Sequence changes in a nanobody against GrpE

The target is nucleotide exchange factor GrpE from unclassified Acidobacteriota, possibly a single domain of it.

Target sequence: MDLDEAYKKLAERQREVEEKLRELAALADEVATAQHQFRRVEMDKFEELNQALEAALEDYARARRRFGEALQGE

Starting nanobody, numbered sequentially along the chain: QVQLQESGGGLVQPGGSLRLSCAASGSIFSIINVGWYRQDPGKGRELVALIFGRGTTAYAGSVKGRFTISRDNAKNTVYLEMSSLKPEDTAVYYCNAVVRDELGFFGSFWGQGTQVTVSS

Backbone model:
């Protein structure tokens, strides 16, 4: 994988991480501003988004390692 | 490299209080969020509380009103103030931080955990 391709994949994974962070923050703001008790349905959404964030961070970590290897490889 | 160190766990009676600390060190440009998680042996980790870089917080329903997450930016430390503790709060508590490093890359880092035991 050349350096430009590795950088492009890293940028793509970064956008995916940023999207999940924004979704998680938006849910947190919604729950914090609601005057009702936190419901089980909202907790399931938190857990789902948190799992999606962790998956995106794992993909990002792989892309970062590949980028680092491309920087070092030649 | 980023390292997280939890502290403040221990044995406490029901109704008691503890303060957990998560101290971050290493090459950190900014902290995006910090979460406290807890885990019983043989089970998955459960999200307990989140704090974002802009100060927004969120809590699991089982701890809302009893636990407070806060941060001290000068010390790069996040706290979990735990009150009205119940036996079901017994677990190993872990902190996780999502950060940008000094080169602008995202990283997710976990501490080693601190045991909280609530028992008579």
């Amino acid at each position: 994988m050349d350096l430009d391709e590795a950088y492009k994949k890293l940028a793509e994974r970064q956008r995916e991480v940023e999207e999940k962070l924004r979704e998680l923050a938006a849910l947190a703001d919604e729950v914090a501003t609601a005057q009702h008790q936190f419901r089980r349905v909202e907790m399931d959404k938190f857990e789902e988004l948190n799992q999606a964030l962790e998956a995106a961070l794992e993909d990002y970590a792989r892309a970062r390692r590949r980028f680092g290897e491309a920087l070092q490889g030649e | 490299q980023v390292q997280l160190q939890e502290s403040g766990g221990g044995l406490v009676q029901p109704g008691g209080s503890l303060r957990l600390s998560c101290a971050a060190s290493g090459s950190i440009f900014s902290i995006i969020n910090v979460g406290w998680y807890r885990q019983d042996p043989g089970k998955g980790r459960e999200l307990v509380a989140l704090i974002f870089g802009r100060g927004t917080t969120a809590y699991a329903g089982s701890v809302k009103g009893r636990f407070t997450i806060s941060r001290d930016n000068a010390k790069n430390t996040v706290y979990l103030e735990m009150s009205s503790l119940k036996p079901e709060d017994t677990a190993v508590y872990y902190c996780n931080a999502v950060v940008r490093d000094e080169l602008g890359f995202f990283g997710s880092f976990w501490g080693q955990g601190t045991q909280v035991t609530v028992s008579s």

All structures and binding outcomes here were computed predictions, not measurements.

Mutant 1. Ala58Gly removed a CDR2 methyl group that lay against target Phe46. The modelled interaction got stronger, making this the current lead. The nanobody shifted, with Gly58 only grazing target Phe38 and Met43. Binder Leu47 gained contact with target Phe46 and Glu47, and binder Leu50 with target Phe38. Losing the methyl probably let these leucines settle against the hydrophobic patch.

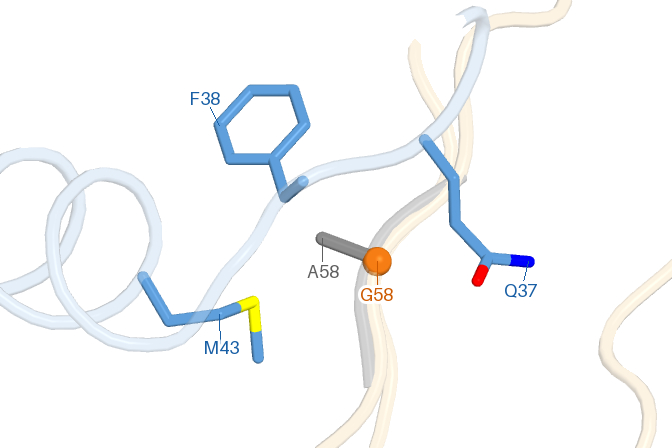
Ala58Gly near target Gln37, Phe38 and Met43, with the old binder laid onto the new pose (old side chain gray, new orange, target residues blue). These views use one predicted model apiece and draw its polar contacts as dashes; only those that persist from model to model count as bonds in the text.

Mutant 2. Gly104Leu added a side chain in CDR3, where the glycine had brushed target Tyr60. Predicted binding was much weaker. Leu104 found no lasting partner, the pose moved, and binder Leu50 left target Phe38 and Met43. The loop may need glycine's backbone freedom here.

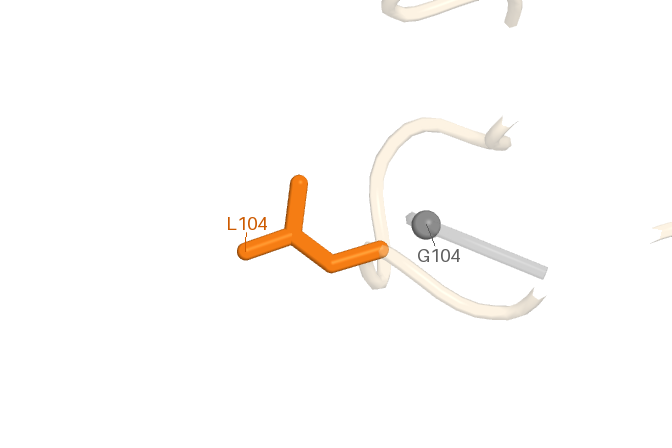
Gly104Leu, with no target residue close enough to draw.

Mutant 3. Arg54Gln+Tyr59Leu+Val98Ala altered a CDR2 salt bridge to target Asp29, a CDR2 ring resting on target Gln37, and a CDR3 contact with target Leu53, respectively. The calculation disfavored the set. Gln54 hydrogen-bonded to Asp29, while Leu59 and Ala98 hardly reached the target. Thinner packing and the lost charge were both plausible causes, and they could not be separated.

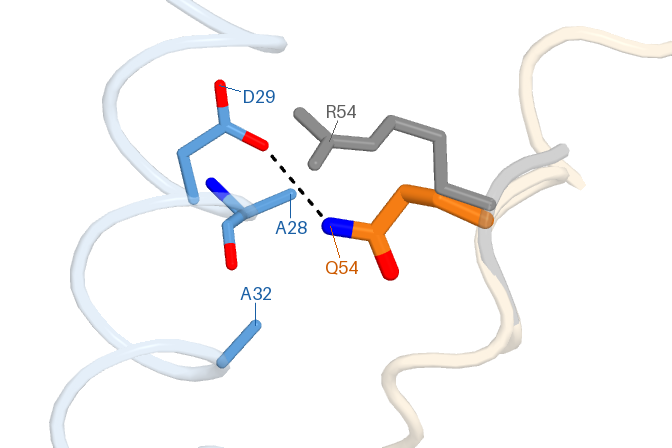
Arg54Gln beside target Ala28, Asp29 and Ala32.

Mutant 4. Phe106Tyr added a hydroxyl to the CDR3 ring that sat against target Val17, Glu18, Leu21 and Tyr60. Predicted binding was about the same, so the current lead stayed. Tyr106 kept those contacts except Tyr60, and its hydroxyl apparently contributed nothing useful.

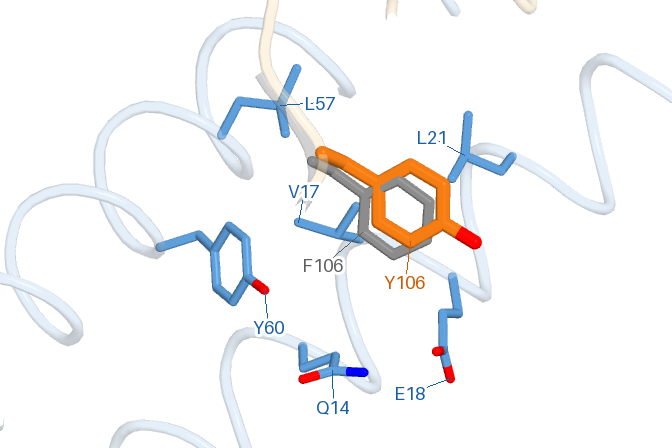
Phe106Tyr among target Gln14, Val17, Glu18, Leu21, Leu57 and Tyr60.

Mutant 5. Ser108Phe replaced a CDR3 serine that hydrogen-bonded to target Glu54. The modelled interaction hardly changed, and the mutant was not kept. The ring spread over target Asn50, Glu54 and Leu57, so the site had room for bulk. That packing may simply have offset the lost hydrogen bond.

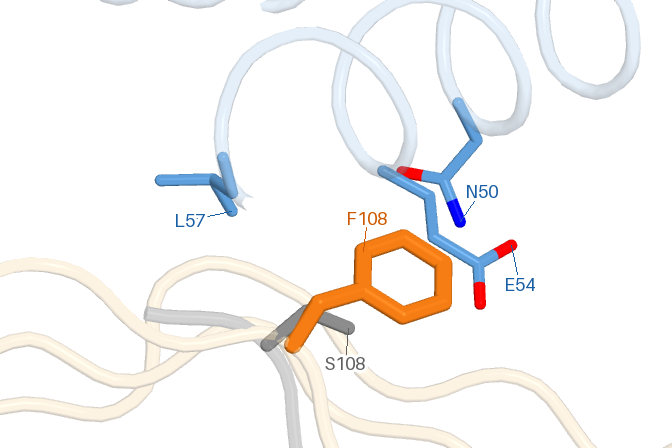
Ser108Phe beside target Asn50, Glu54 and Leu57.

Mutant 6. Ser108Ala removed the same hydrogen bond to target Glu54, this time with a small side chain. The calculation had no real preference, and serine stayed. Ala108 rested against Glu54, which took a hydrogen bond from binder Trp110 instead. The serine hydroxyl therefore seemed dispensable.

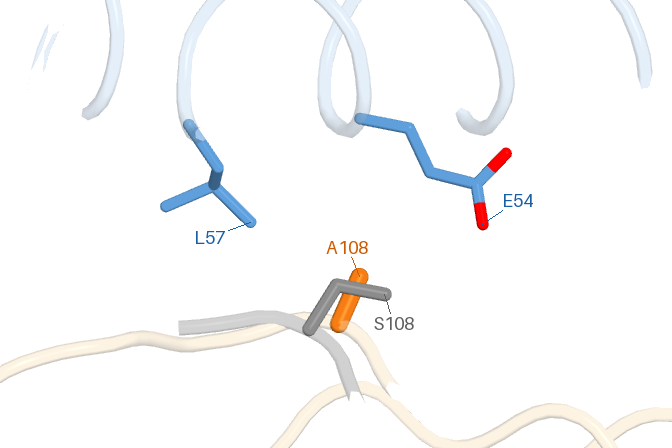
Ser108Ala near target Glu54 and Leu57.

Mutant 7. Gly58Tyr put a large ring where the CDR2 glycine had skimmed target Phe38 and Met43. It was predicted to impair binding. Tyr58 touched both, along with target Phe46, and hydrogen-bonded to target Glu47. However, the nanobody shifted, pulling binder Leu47 off target Met43 and Glu47, and binder Leu50 off target Phe38. The ring's own contacts probably did not repay the packing it displaced.

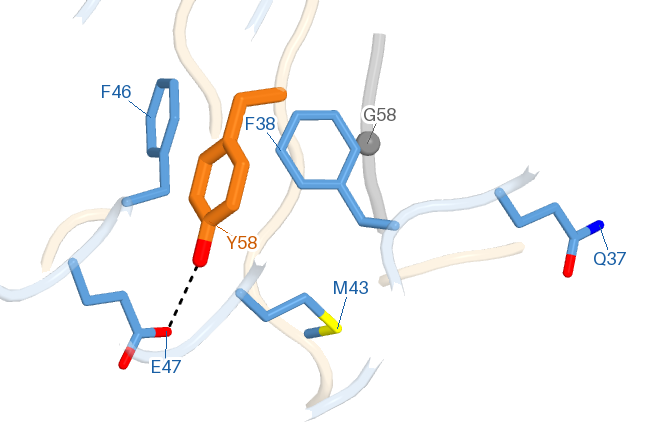
Gly58Tyr among target Gln37, Phe38, Met43, Phe46 and Glu47.

Mutant 8. Tyr59Phe took the hydroxyl off the CDR2 ring lying on target Gln37. Predicted binding stayed level, and the change was not adopted. Phe59 made the same contact, suggesting that the ring did the work.

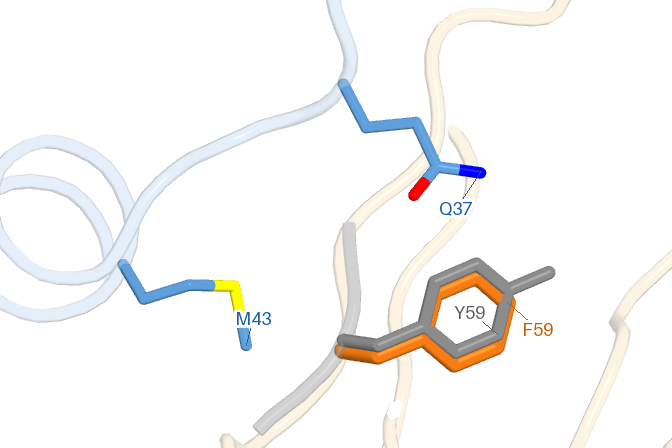
Tyr59Phe near target Gln37 and Met43.

Mutant 9. Thr56Arg+Phe105Tyr+Phe106Thr combined changes in two loops. In CDR2, Thr56 had touched target Val31 and Phe38. In CDR3, Phe105 had touched target Tyr60 and Arg64, and Phe106 target Val17, Glu18, Leu21 and Tyr60. The modelled interaction was essentially unchanged, leaving the current lead in place. Arg56 hydrogen-bonded to the backbone of target Ala32, Tyr105 kept the old contacts, and Thr106 touched only target Leu57. Binder Arg54 also lost its salt bridge. Gains and losses may have cancelled, or the ring at 106 may have mattered less than its contacts implied.

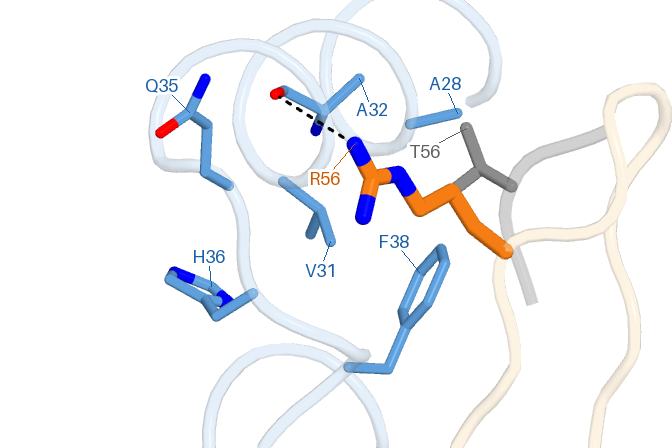
Thr56Arg among target Ala28, Val31, Ala32, Gln35, His36 and Phe38.

Mutant 10. Arg54Tyr exchanged the CDR2 arginine paired with target Asp29 for an uncharged ring. The calculation strongly disfavored it. Tyr54 made only glancing contact with Asp29, and binder Phe52 left target Phe38 and picked up target Ala25. The ring probably failed to replace the polar contact and also disturbed nearby packing.

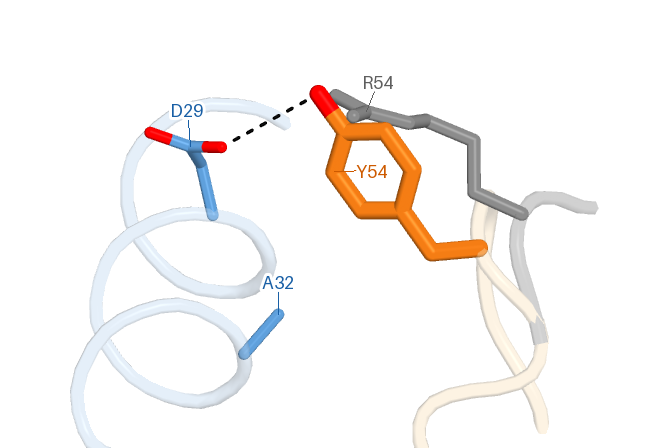
Arg54Tyr beside target Asp29 and Ala32.

Mutant 11. Thr56Val+Leu103Ile+Gly107His changed the CDR2 threonine on target Val31 and Phe38, a CDR3 leucine with no stable target contact, and a CDR3 glycine just reaching target Leu57. The modelled interaction got far weaker. In a shifted pose, Val56 lay on target Ala28 and Asp29, Ile103 remained unengaged, and His107 hydrogen-bonded to target Arg64. Binder Leu47 and Leu50 again lost contacts around target Phe38 and Met43. That may explain the drop, though no single change could be blamed.

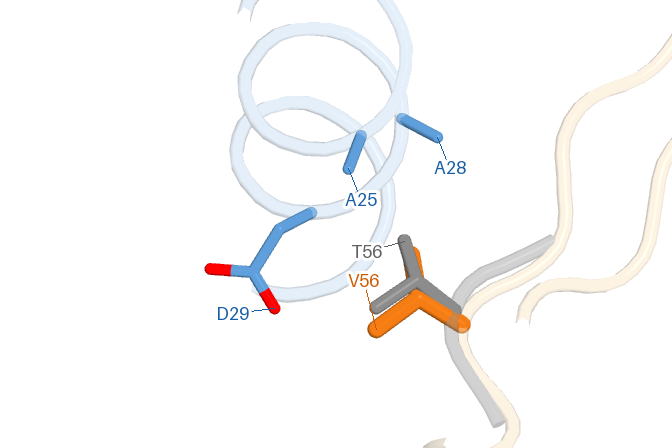
Thr56Val near target Ala25, Ala28 and Asp29, with the old binder laid onto the new pose.

Mutant 12. Gly58Asn introduced an amide at the CDR2 position that lightly touched target Phe38 and Met43. Predicted binding fell sharply, and the complex could not be modelled reliably. With no contacts to read, one could only suspect that a polar side chain fitted this tight, hydrophobic spot poorly.

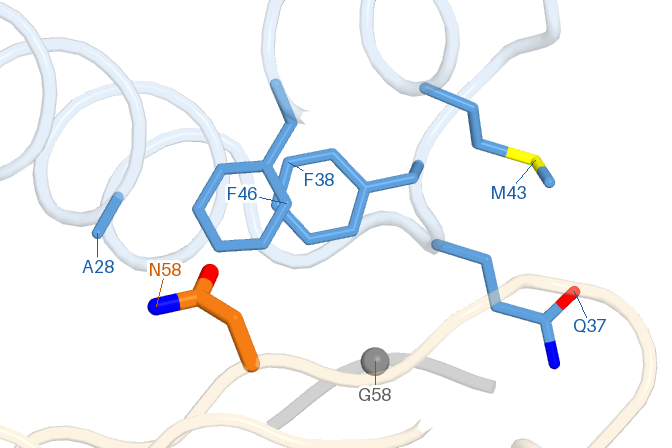
Gly58Asn near target Ala28, Gln37, Phe38, Met43 and Phe46.

Mutant 13. Arg54Asn+Thr57Ile+Ser108Ile changed two CDR2 residues and one in CDR3. Arg54 had paired with target Asp29, Thr57 had made a backbone-to-backbone hydrogen bond with target Phe38, and Ser108 had hydrogen-bonded to target Glu54. The combination was predicted to improve binding and became the current lead. Asn54 hydrogen-bonded to the backbone of target Ala28. Ile57 kept the backbone bond and added packing against target Gln37, while Ile108 covered target Glu54 and Leu57. Binder Asn96 and Trp110 gained hydrogen bonds to target Asn50 and Glu54, respectively. The added nonpolar contact may have helped, but the credit belonged to the set. The salt bridge at 54 was evidently not essential.

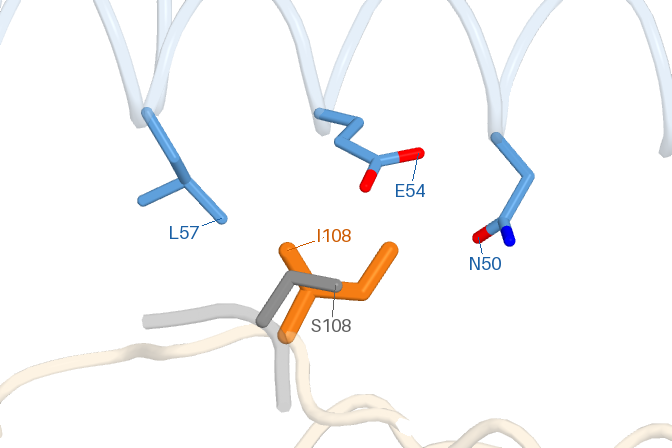
Ser108Ile beside target Asn50, Glu54 and Leu57.

Mutant 14. Gly58Arg placed a long, charged side chain where the CDR2 glycine had grazed target Phe38 and Met43. The change was heavily disfavored by the calculation, and no trustworthy pose emerged. Crowding and the cost of burying a charge were likely reasons.

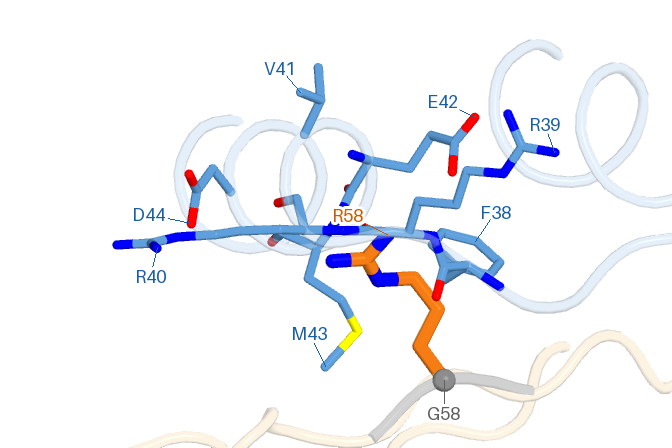
Gly58Arg laid onto the earlier design's pose, beside the target stretch from Phe38 to Asp44.

Mutant 15. Asn33Gln lengthened a CDR1 side chain that rested on target Phe46. Predicted binding was far weaker, and the nanobody's placement became uncertain. Because the amide was retained, the extra methylene may have been too much for a snug site, though there were no dependable contacts to confirm this.

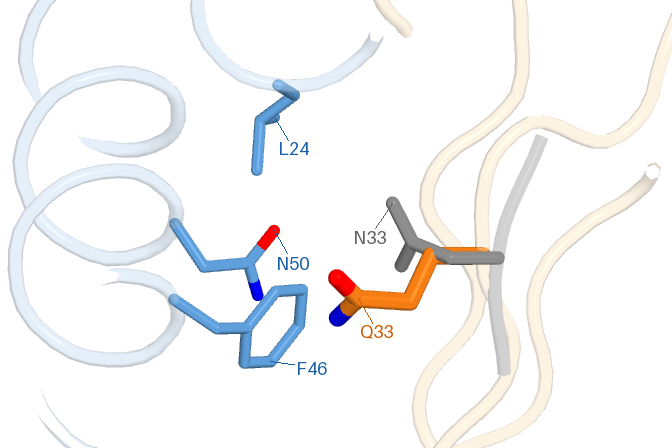
Asn33Gln laid onto the earlier design's pose, near target Leu24, Phe46 and Asn50.

Mutant 16. Thr56Gly removed the CDR2 side chain that touched target Val31, Ala32 and Phe38. This made no appreciable difference to predicted binding, and threonine was retained. Gly56 kept only a faint contact with Phe38, so the threonine's packing seemed to be worth little.

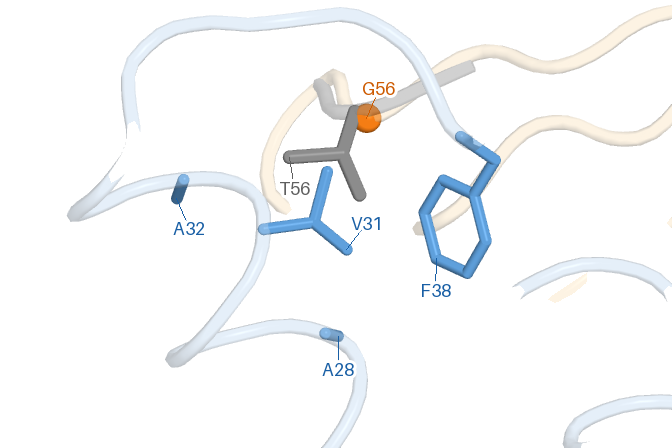
Thr56Gly near target Ala28, Val31, Ala32 and Phe38.

Mutant 17. Phe106Pro replaced the CDR3 phenylalanine, which in the current lead touched only target Leu21. The calculation favored the change, and it was carried forward. Pro106 sat against target Val17 and Leu21, and binder Arg100 gained a salt bridge to target Glu18. Proline restricts the backbone, so it may have held the loop in a shape that served both interactions.

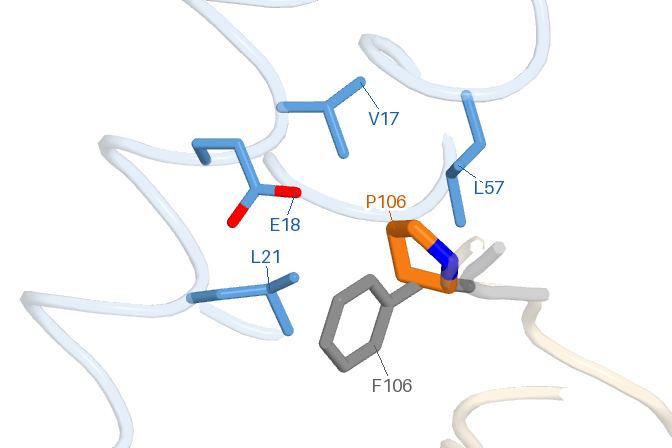
Phe106Pro among target Val17, Glu18, Leu21 and Leu57.

Mutant 18. Gly58Asn was tried again on the updated lead, where the glycine still only skimmed target Phe38 and Met43. The modelled interaction got much weaker. This time the contacts could be read: Asn58 lay against both residues, binder Leu50 lost both, and binder Asn33 came off target Phe46. The asparagine appeared to displace a leucine better suited to that surface.

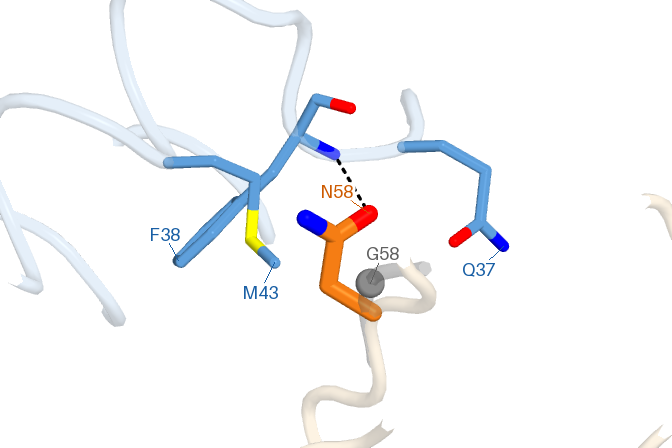
Gly58Asn beside target Gln37, Phe38 and Met43.

Mutant 19. Gly58Asn+Gly107Asn+Ile108Thr made three positions more polar. Gly58 in CDR2 had grazed target Phe38 and Met43, while in CDR3 Gly107 had brushed target Leu57 and Ile108 had covered target Glu54 and Leu57. The set was predicted to impair binding severely and gave no reliable pose. Gly58Asn alone had already caused a large predicted loss, so little could be learned about the other two changes.

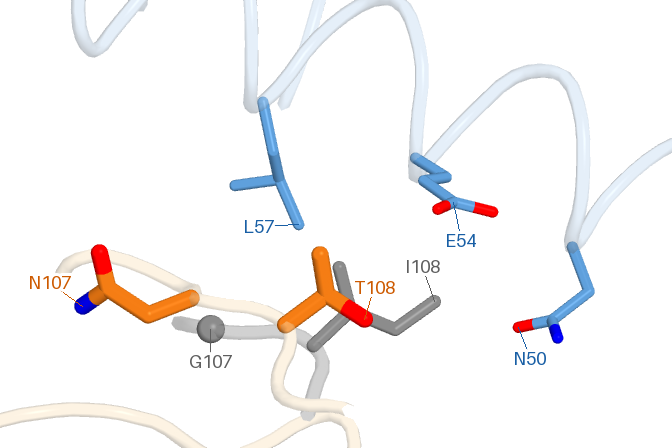
Ile108Thr and Gly107Asn near target Asn50, Glu54 and Leu57.

The best design overall was mutant 17, carrying Arg54Asn+Thr57Ile+Ala58Gly+Phe106Pro+Ser108Ile. Its interface was modelled with confidence, and its predicted binding was far stronger than that of the starting nanobody.

Final sequence: QVQLQESGGGLVQPGGSLRLSCAASGSIFSIINVGWYRQDPGKGRELVALIFGNGTIGYAGSVKGRFTISRDNAKNTVYLEMSSLKPEDTAVYYCNAVVRDELGFPGIFWGQGTQVTVSS

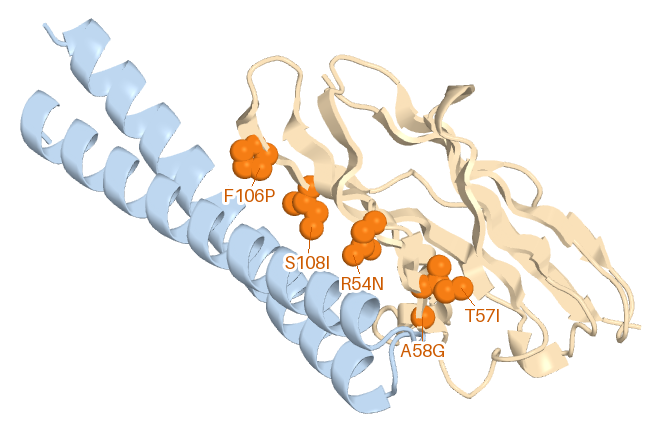
The whole final complex, with the target pale blue, the binder pale orange and side chains that differ from the start as orange spheres.

For this target, the predictions favor close hydrophobic packing on its Phe38, Met43 and Phe46, supplied by binder Leu47, Leu50 and Phe52. Glycine at binder position 58 seems to leave room for that packing, and a short asparagine suits position 33. Nearby, the favored arrangement has binder Asn54 hydrogen-bonded to the backbone of target Ala28, Ile57 bonded to the backbone of target Phe38, and an aromatic ring at 59 on target Gln37.

In CDR3, the predictions favor proline at 106 against target Val17 and Leu21, with binder Arg100 paired to target Glu18. Binder Val98 and Ile108 cover target Leu53 and Leu57, while binder Asn96 and Trp110 supply hydrogen bonds to target Asn50 and Glu54. Position 108 tolerates both small and large side chains, and 56 can lose its side chain altogether. The case for Asn54, Ile57 and Ile108 rests on their joint result.

The calculations argue against every side chain tried at binder position 58, especially asparagine and arginine, and against glutamine at 33, tyrosine at 54 and leucine at 104. Glycine is also the cautious choice at 107, although it was only replaced alongside other changes. Above all, they disfavor new contacts that come at the price of moving the binder's leucines off target Phe38 and Met43.